Client: The target is a DUF1027 domain-containing protein from Bacillota: METISIQGKEYELITNHKNGWNPEAFRKRYSDILGKYDYIVGDWGYGQLRLKGFFSDHHPKATNDSKISYLEEYLNEYCNFGCAYFVLRCVNNKRHYTKSRKGKQRERRVYEKR

The starting antibody Fv, with each chain numbered sequentially, is: VH: QVQLQQSDAELVKPGASVKISCKASGYNVQIAKLHWVKQKPEQGLEWIGYIVILFDVTKYNEKFKGKATLTADKSSSTAYMQLNSLTSEDSAVYFCKMGGSGYWGQGTTLTVSS VL: DIVMTQSQKFMSTSLGNRVSVTCKASQNVGSLLAWFQQKPGQSPKTLIYSASSRQSGVPDRFTGSGSGTDFTLTINNVQSEDLAEYFCQQKYSPPLTFGGGTKLEIK

Modelled complex:
């Protein structure tokens, strides 16, 4: 199982279509705004790596065009036919929730670690 | 919100050329496929091809190669379809359609008449 | 070329009924199938993408189903404004071919 760590986030490579995965290119294109998403998809449809974040379908902030079930339509309408791409899943993003610290009230979300 | 505004109806003579425009506004319109579709009365819908405005990348239905030429002007966010060597078989309504969002232009009626 | 067949050219129904429009592909297109509605004198409107996903603003009474070669658009509780022609289109492989259409009448 291939993983990558960047800016405190850990991602698992779950799809590598036509060898689209390139960790150096991913690091160059990564932006901290991608950290809020459950998935990052990278495509090479037009010669340069393009990154897009997606939420899990049940995420409170997911919309029809930002939920992961939209991925097939996204690739079909935004990438040349047969383009290379990859999908990363954030493994320490908690929909999963951090344990509440004992004795101390704390709240929030989102990061979870193993 | 995506909007597609097409140029006005055209009445032209056989053998001439015409250039139909489709001005796209809204989210992601320059990076999605913008499709062109022909509709003749009682003959249904035919896919002509697409263009991606930002990258000037095209794909054609082989049936329309040599008949249709797709271009774009990214500064005005406008796609163009030129139809050459017009005959009565080219008389139809021509639509642009934005991929991803699914919006259709209002259509441009072309009448080829001597 | 992938041939898309809508075997019913005309269908007639009453308000409130359930109707199903079918579309068959000549080869496997996975889930890359869209449905469009075209009312008389208007441009088409996208109803369904990816076989079963409703486009934004489309009422819940429109549902898409199927995969591979056999696809169905189901209209529940048919309303008077559903008078239209319905087309399928495969988006799997160029040329991106359409079905011949099904005209729905409401009596």
């Amino acid at each position: 199982m291939e993983t990558i760590s960047i800016q405190g986030k850990e991602y698992e490579l779950i799809t590598n279509h036509k060898n689209g995965w390139n960790p150096e290119a991913f690091r160059k294109r990564y932006s901290d705004i991608l950290g809020k998403y459950d998935y990052i998809v990278g495509d090479w449809g037009y010669g340069q790596l393009r990154l897009k974040g997606f939420f899990s379908d049940h995420h409170p902030k997911a919309t029809n065009d930002s939920k992961i079930s939209y991925l097939e339509e996204y690739l079909n309408e935004y990438c040349n036919f047969g383009c290379a791409y990859f999908v990363l899943r954030c493994v320490n993003n908690k929909r999963h929730y951090t344990k509440s610290r004992k004795g101390k009230q704390r709240e929030r979300r989102v990061y979870e670690k193993r | 919100q995506v909007q597609l505004q097409q140029s006005d109806a055209e009445l032209v003579k056989p053998g001439a050329s015409v250039k139909i425009s489709c001005k796209a506004s809204g989210y992601n319109v320059q990076i999605a496929k913008l499709h062109w579709v022909k509709q003749k009365p009682e003959q249904g819908l035919e896919w002509i091809g697409y263009i991606v405005i930002l990258f000037d990348v095209t794909k054609y239905n082989e049936k329309f190669k040599g008949k249709a030429t797709l271009t774009a002007d990214k500064s005005s966010s406008t796609a163009y379809m030129q139809l050459n060597s017009l005959t009565s078989e080219d008389s139809a309504v021509y639509f642009c359609k934005m991929g991803g969002s699914g919006y259709w232009g209002q259509g441009t009626t072309l009448t080829v008449s001597s | 070329d992938i041939v898309m067949t809508q075997s019913q050219k005309f269908m007639s129904t009453s308000l409130g009924n359930r109707v199903s429009v079918t579309c068959k592909a000549s080869q496997n297109v996975g889930s890359l199938l869209a449905w469009f509605q075209q009312k008389p004198g208007q441009s088409p409107k996208t109803l369904i993408y990816s076989a079963s996903s409703r486009q934004s603003g489309v009422p819940d009474r429109f549902t898409g189903s199927g995969s591979g070669t056999d696809f169905t658009l189901t209209i529940n509780n048919v309303q008077s404004e559903d008078l239209a022609e319905y087309f399928c289109q495969q988006k799997y492989s160029p040329p991106l071919t359409f079905g011949g259409g099904t005209k729905l009448e409401i009596k």

Consultant: All structures and binding effects here are computed predictions, not measurements.

Client: Take H:Y27T and H:F55L in the heavy chain, with L:Y92H and L:P94G in the light. Is predicted binding stronger or weaker?

Consultant: Much weaker, so the starting design stays as parent. H:Leu55 still rests against target Tyr46, but both light-chain swaps lose touch with target Phe81. H:Tyr50 also leaves Phe81 and loses its hydrogen bond to target Asn80. Trading rigid proline for glycine may loosen CDR-L3, though no swap is isolated.

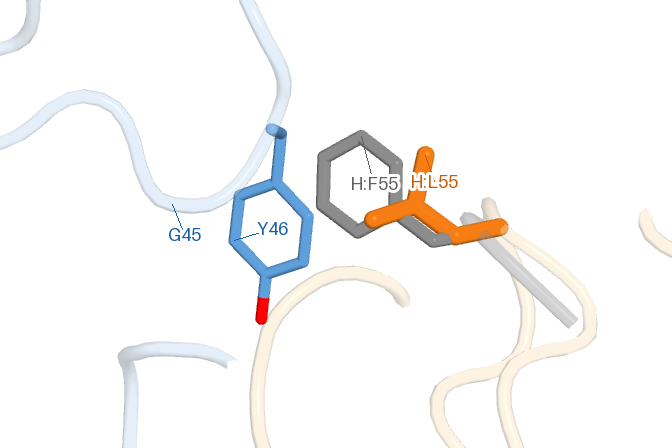
H:F55L near target Gly45 and Tyr46, with the parent overlaid on the mutant's pose, the old side chain gray, the new orange and the target blue. Dashes in these pictures mark polar contacts in a single prediction; some don't hold up in repeat predictions, and the text doesn't count them.

Client: Rate H:A32L, H:H35K, H:G99K and L:K91R together: helps, hurts, or neutral?

Consultant: Hurts predicted binding badly. The binder shifts, and H:Leu32 meets Glu72 instead of Tyr78 (unprefixed residues are the target's). H:Lys35 and L:Arg91 form salt bridges with Glu112, abandoning their predecessors' bonds to Glu77. The longer side chains may not fit the original site.

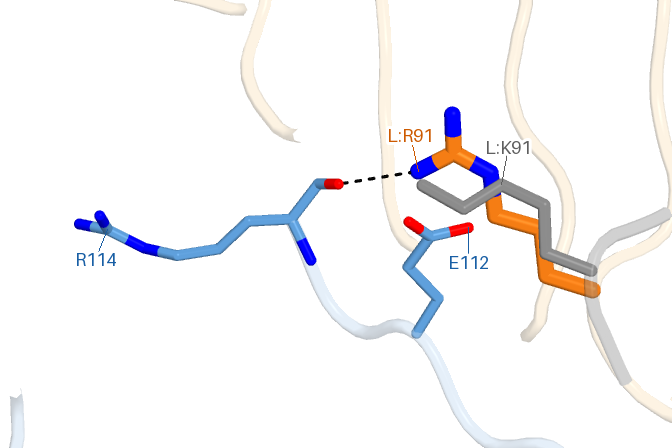
L:K91R with target Glu112 and Arg114, in the mutant's pose.

Client: Could H:I31L, H:L34M, L:S53K and L:K91A give a tighter hold?

Consultant: No, the modelled hold is far looser. H:Leu31 keeps Tyr78, H:Met34 makes no lasting contact, and L:Lys53 only grazes Tyr70. The likely cost is L:Ala91, which cannot make lysine's salt bridges to Glu73 and Glu77. Heavy-chain hydrogen bonds from H:His35 to Glu77 and H:Gly100 to Tyr70 also disappear.

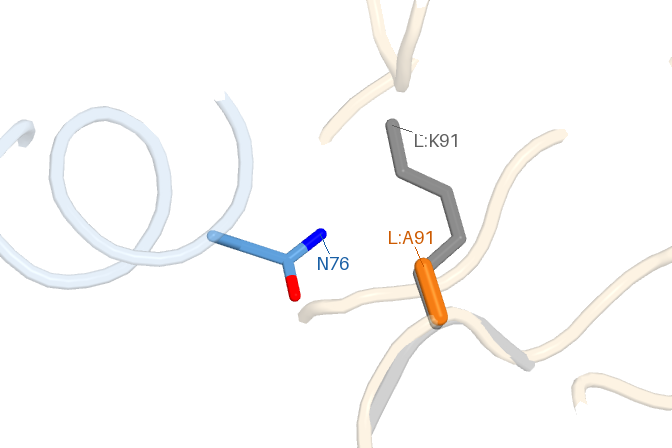
L:K91A with target Asn76, in the mutant's pose.

Client: Stronger or weaker with H:K33H, H:F55M, L:L32I and L:L96S?

Consultant: Predicted to be much weaker, with no reliable placement from which to read new contacts. In the parent, H:Lys33 hydrogen-bonds to the backbone of Asn76 and Cys79, and L:Leu96 lies against Phe81. Histidine may lack the reach, and serine the nonpolar bulk.

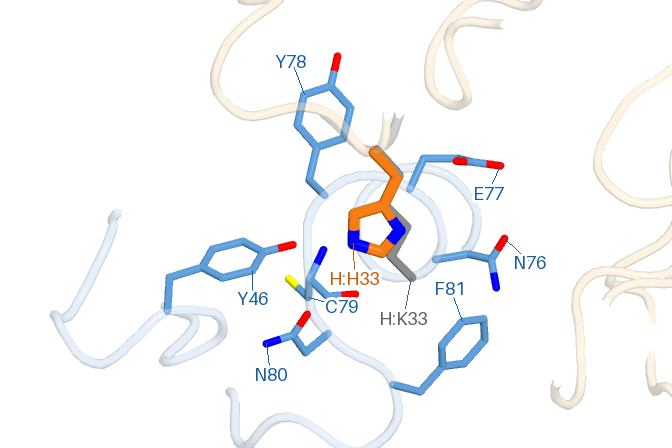
H:K33H laid onto the parent's pose, with target Tyr46 and Asn76 through Phe81.

Client: How do H:G99R, L:S31E, L:Y92F and L:L96I rate?

Consultant: They hurt computed binding greatly, and the pose changes. H:Gly99 brushes Glu77 in the parent, whereas arginine skims Glu72 and Asn76, and all the swapped light-chain positions lose contact. Arginine may crowd the interface, while L:Glu31 may be repelled by Glu72, which the parent's serine lightly touches.

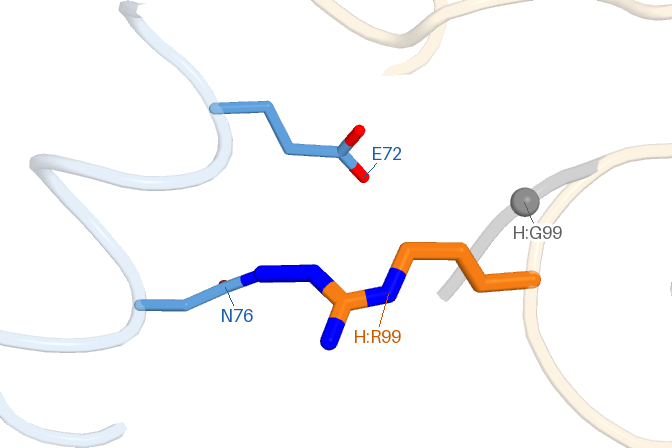
H:G99R with target Glu72 and Asn76, in the mutant's pose.

Client: Could H:F55G, L:S31N, L:Y49W and L:S50T tighten the hold?

Consultant: No, a far looser hold is expected. L:Asn31 gains a hydrogen bond to Glu72 and L:Trp49 adds packing against Asn64, but L:Thr50 drops serine's bond to Glu73, and H:Gly55 has no ring to lay against Tyr46. The losses apparently outweigh the gains.

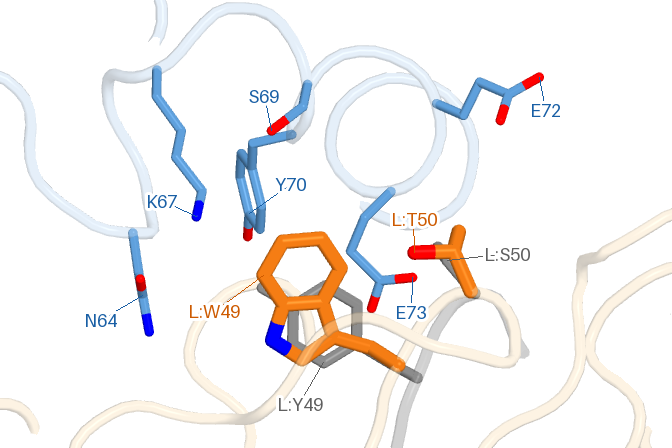
L:Y49W and L:S50T with target Asn64, Tyr70, Glu72 and Glu73.

Client: Pick the word for the H:Y50H, H:V52I, L:K91R and L:P94V mutant: stronger or weaker?

Consultant: Weaker, in the prediction. The binder relocates: H:His50 loses Asn80 and Phe81, H:Ile52 trades Tyr46 for Ser69, and L:Val94 meets Arg108 instead of Phe81. L:Arg91 again pairs with Glu112, suggesting that positive charge alone may not preserve lysine's role.

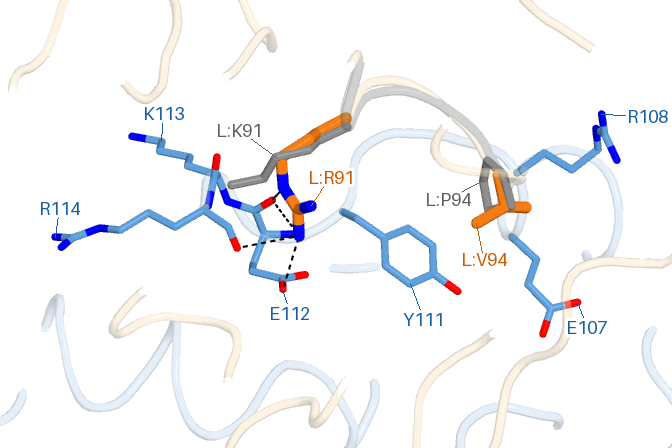
L:K91R and L:P94V with target Arg108, Glu112 and Arg114, in the mutant's pose.

Client: Rate H:F55Y with H:V57A: helps, hurts, or neutral?

Consultant: Helps predicted binding, and this mutant becomes the parent. Both CDR-H2 positions pack against Tyr46 before and after, so the contacts don't explain the gain. Tyrosine keeps the aromatic ring and adds a hydroxyl, and the smaller alanine may give it room to settle.

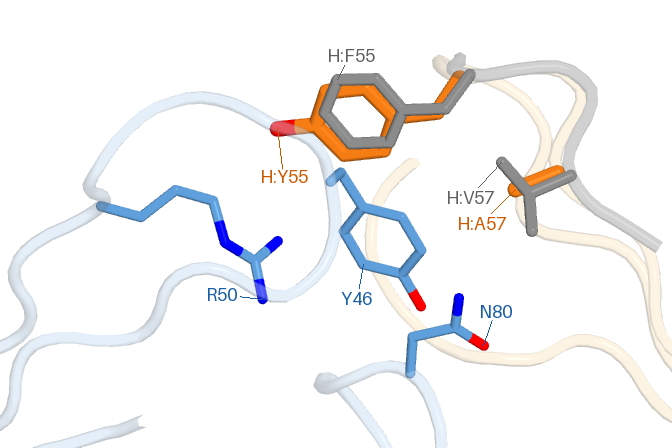
H:F55Y and H:V57A with target Tyr46, Arg50 and Asn80.

Client: Could L:L32V and L:L96P give a firmer grip?

Consultant: No, the modelled grip is much looser. L:Val32 keeps Glu72 but no longer reaches Asn76, and L:Pro96 loses Phe81. H:Tyr50 also leaves Phe81, and L:Ser50 loses its bond to Glu73. Leucine's length seems useful at one or both positions.

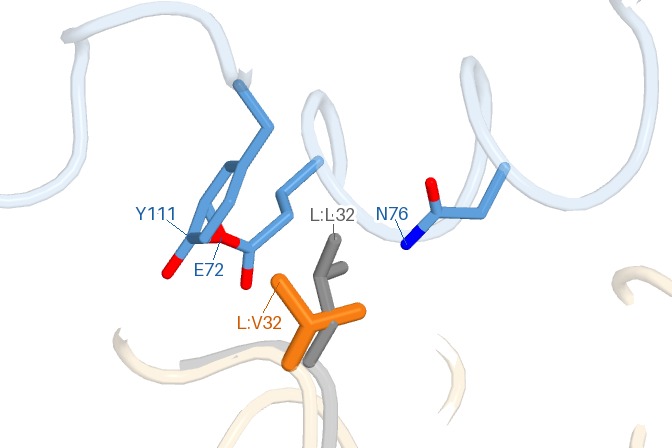
L:L32V with target Glu72, Asn76 and Tyr111, in the mutant's pose.

Client: Is binding stronger or weaker with H:I31T and H:Y50W?

Consultant: Neither; predicted binding is about equal, and the parent stays. H:Thr31 only grazes Arg50 and Tyr78, whereas isoleucine packs against Tyr78. H:Trp50 leans on Asn80 without tyrosine's hydrogen bond, and both it and L:Leu96 lose their packing against Phe81. The contacts don't explain why this costs so little.

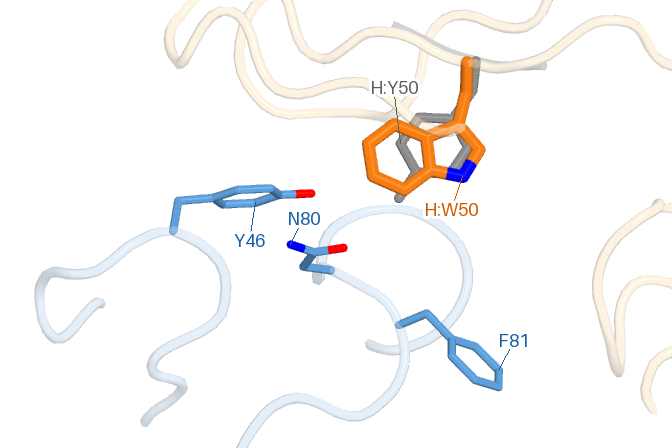
H:Y50W with target Tyr46, Asn80 and Phe81.

Client: Rate H:Y50F, H:Y55L, L:L32D and L:S50K: helps, hurts, or neutral?

Consultant: Hurts predicted binding badly, and the pose is too uncertain to interpret. Judging from the parent, H:Phe50 lacks the hydroxyl for bonding to Asn80, though the previous mutant tolerates losing that bond. L:Asp32 would put negative charge beside Glu72, where leucine packs, and H:Leu55 removes the ring next to Tyr46. Either could contribute.

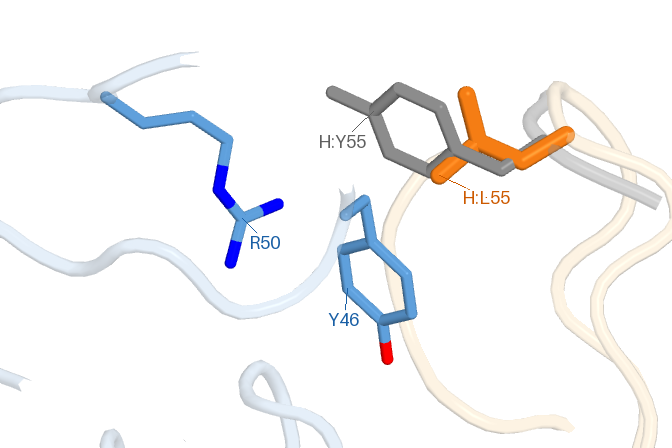
H:Y55L laid onto the parent's pose, with target Tyr46 and Arg50.

Client: Could H:N28S, H:I31M, L:S50T and L:S56D tighten the hold?

Consultant: Yes, the predicted hold is tighter, and this mutant becomes the parent. L:Asp56 hydrogen-bonds to Asn64, whereas serine makes no lasting contact. H:Met31 keeps the packing against Tyr78 while H:Ser28 eases away, and this time L:Thr50 retains the bond to Glu73. The new bond plausibly helps, but no swap earns sole credit.

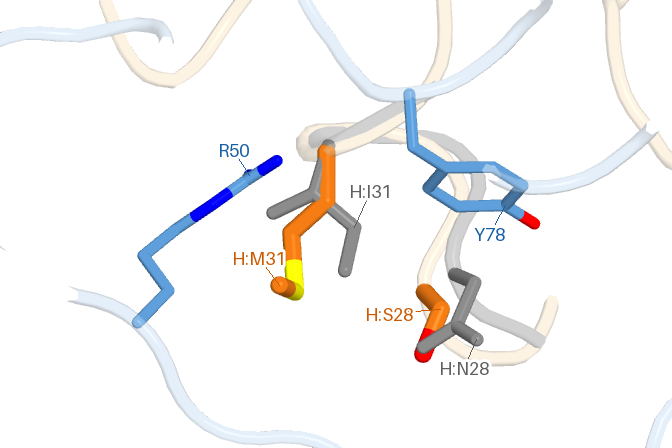
H:I31M and H:N28S with target Arg50 and Tyr78.

Client: Stronger or weaker with H:K33R, H:G99R, L:T50S and L:K91L?

Consultant: Far weaker, as computed, with no dependable pose. The mutant replaces both lysines that grip the region around Asn76 and Glu77, and leucine cannot form salt bridges, which probably contributes.

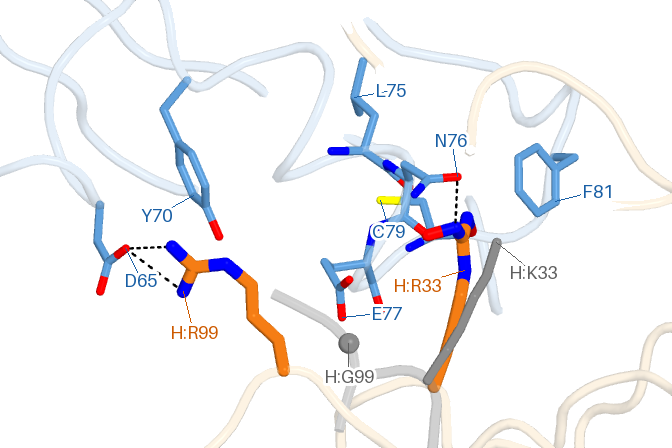
H:K33R and H:G99R with target Tyr70, Asn76, Glu77 and Cys79.

Client: Do H:Y55L and L:Y49R help or hurt?

Consultant: They hurt predicted binding severely. H:Leu55 still meets Tyr46, and L:Arg49 gains a salt bridge to Glu73 but gives up tyrosine's packing against Tyr70. Hydrogen bonds from H:His35, H:Gly100 and L:Asp56 vanish too, so that framework ring may support the wider interface.

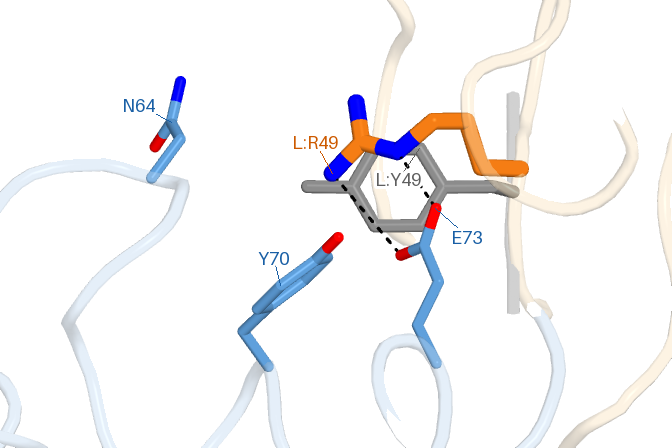
L:Y49R with target Asn64, Tyr70 and Glu73.

Client: Could H:A32Q and L:Y49L give a tighter hold?

Consultant: No, a much looser one is predicted. H:Gln32 adds a hydrogen bond to Tyr78, but L:Leu49 loses Tyr70 and L:Thr50 loses its bond to Glu73. Again, a new polar contact seems not to repay the missing ring.

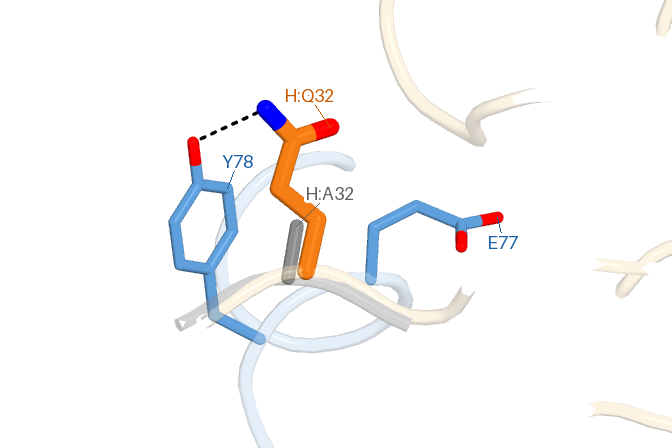
H:A32Q with target Glu77 and Tyr78.

Client: Which design comes out best?

Consultant: The one carrying H:N28S, H:I31M, H:F55Y, H:V57A, L:S50T and L:S56D, with a confidently modelled interface and far better predicted binding than the start: VH: QVQLQQSDAELVKPGASVKISCKASGYSVQMAKLHWVKQKPEQGLEWIGYIVILYDATKYNEKFKGKATLTADKSSSTAYMQLNSLTSEDSAVYFCKMGGSGYWGQGTTLTVSS VL: DIVMTQSQKFMSTSLGNRVSVTCKASQNVGSLLAWFQQKPGQSPKTLIYTASSRQDGVPDRFTGSGSGTDFTLTINNVQSEDLAEYFCQQKYSPPLTFGGGTKLEIK

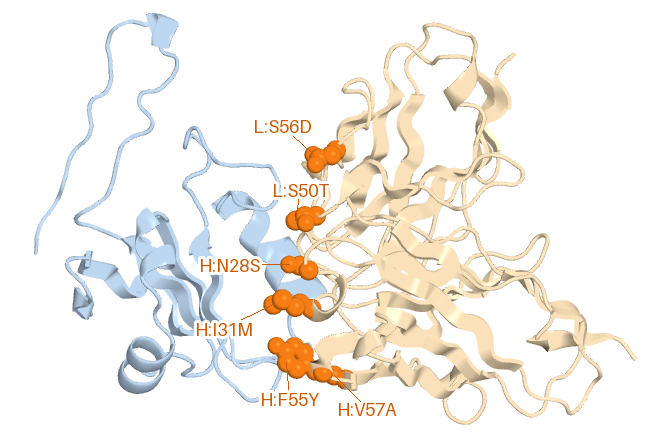
The final complex, target pale blue and binder pale orange, with changed side chains as orange spheres.

Client: What does this target want from a binder?

Consultant: The predictions favor L:Lys91 pairing with Glu73 and Glu77 on the acidic helical surface, H:His35 bonding to Glu77, and H:Lys33 reaching the nearby backbone. Around them they favor rings and nonpolar packing: L:Tyr49 on Tyr70, H:Tyr55 with H:Val52 and small H:Ala57 on Tyr46, H:Met31 and H:Ala32 on Tyr78, L:Leu32 on Glu72 and Asn76, and H:Tyr50, L:Pro94 and L:Leu96 on Phe81. Short polar L:Thr50 and L:Asp56 supply hydrogen bonds to Glu73 and Asn64.

Since the swaps come in groups, the warnings are inferences: the predictions argue against replacing those lysines, putting long basic side chains at H:Gly99, shortening the leucines, or removing the rings of L:Tyr49 and H:Tyr55.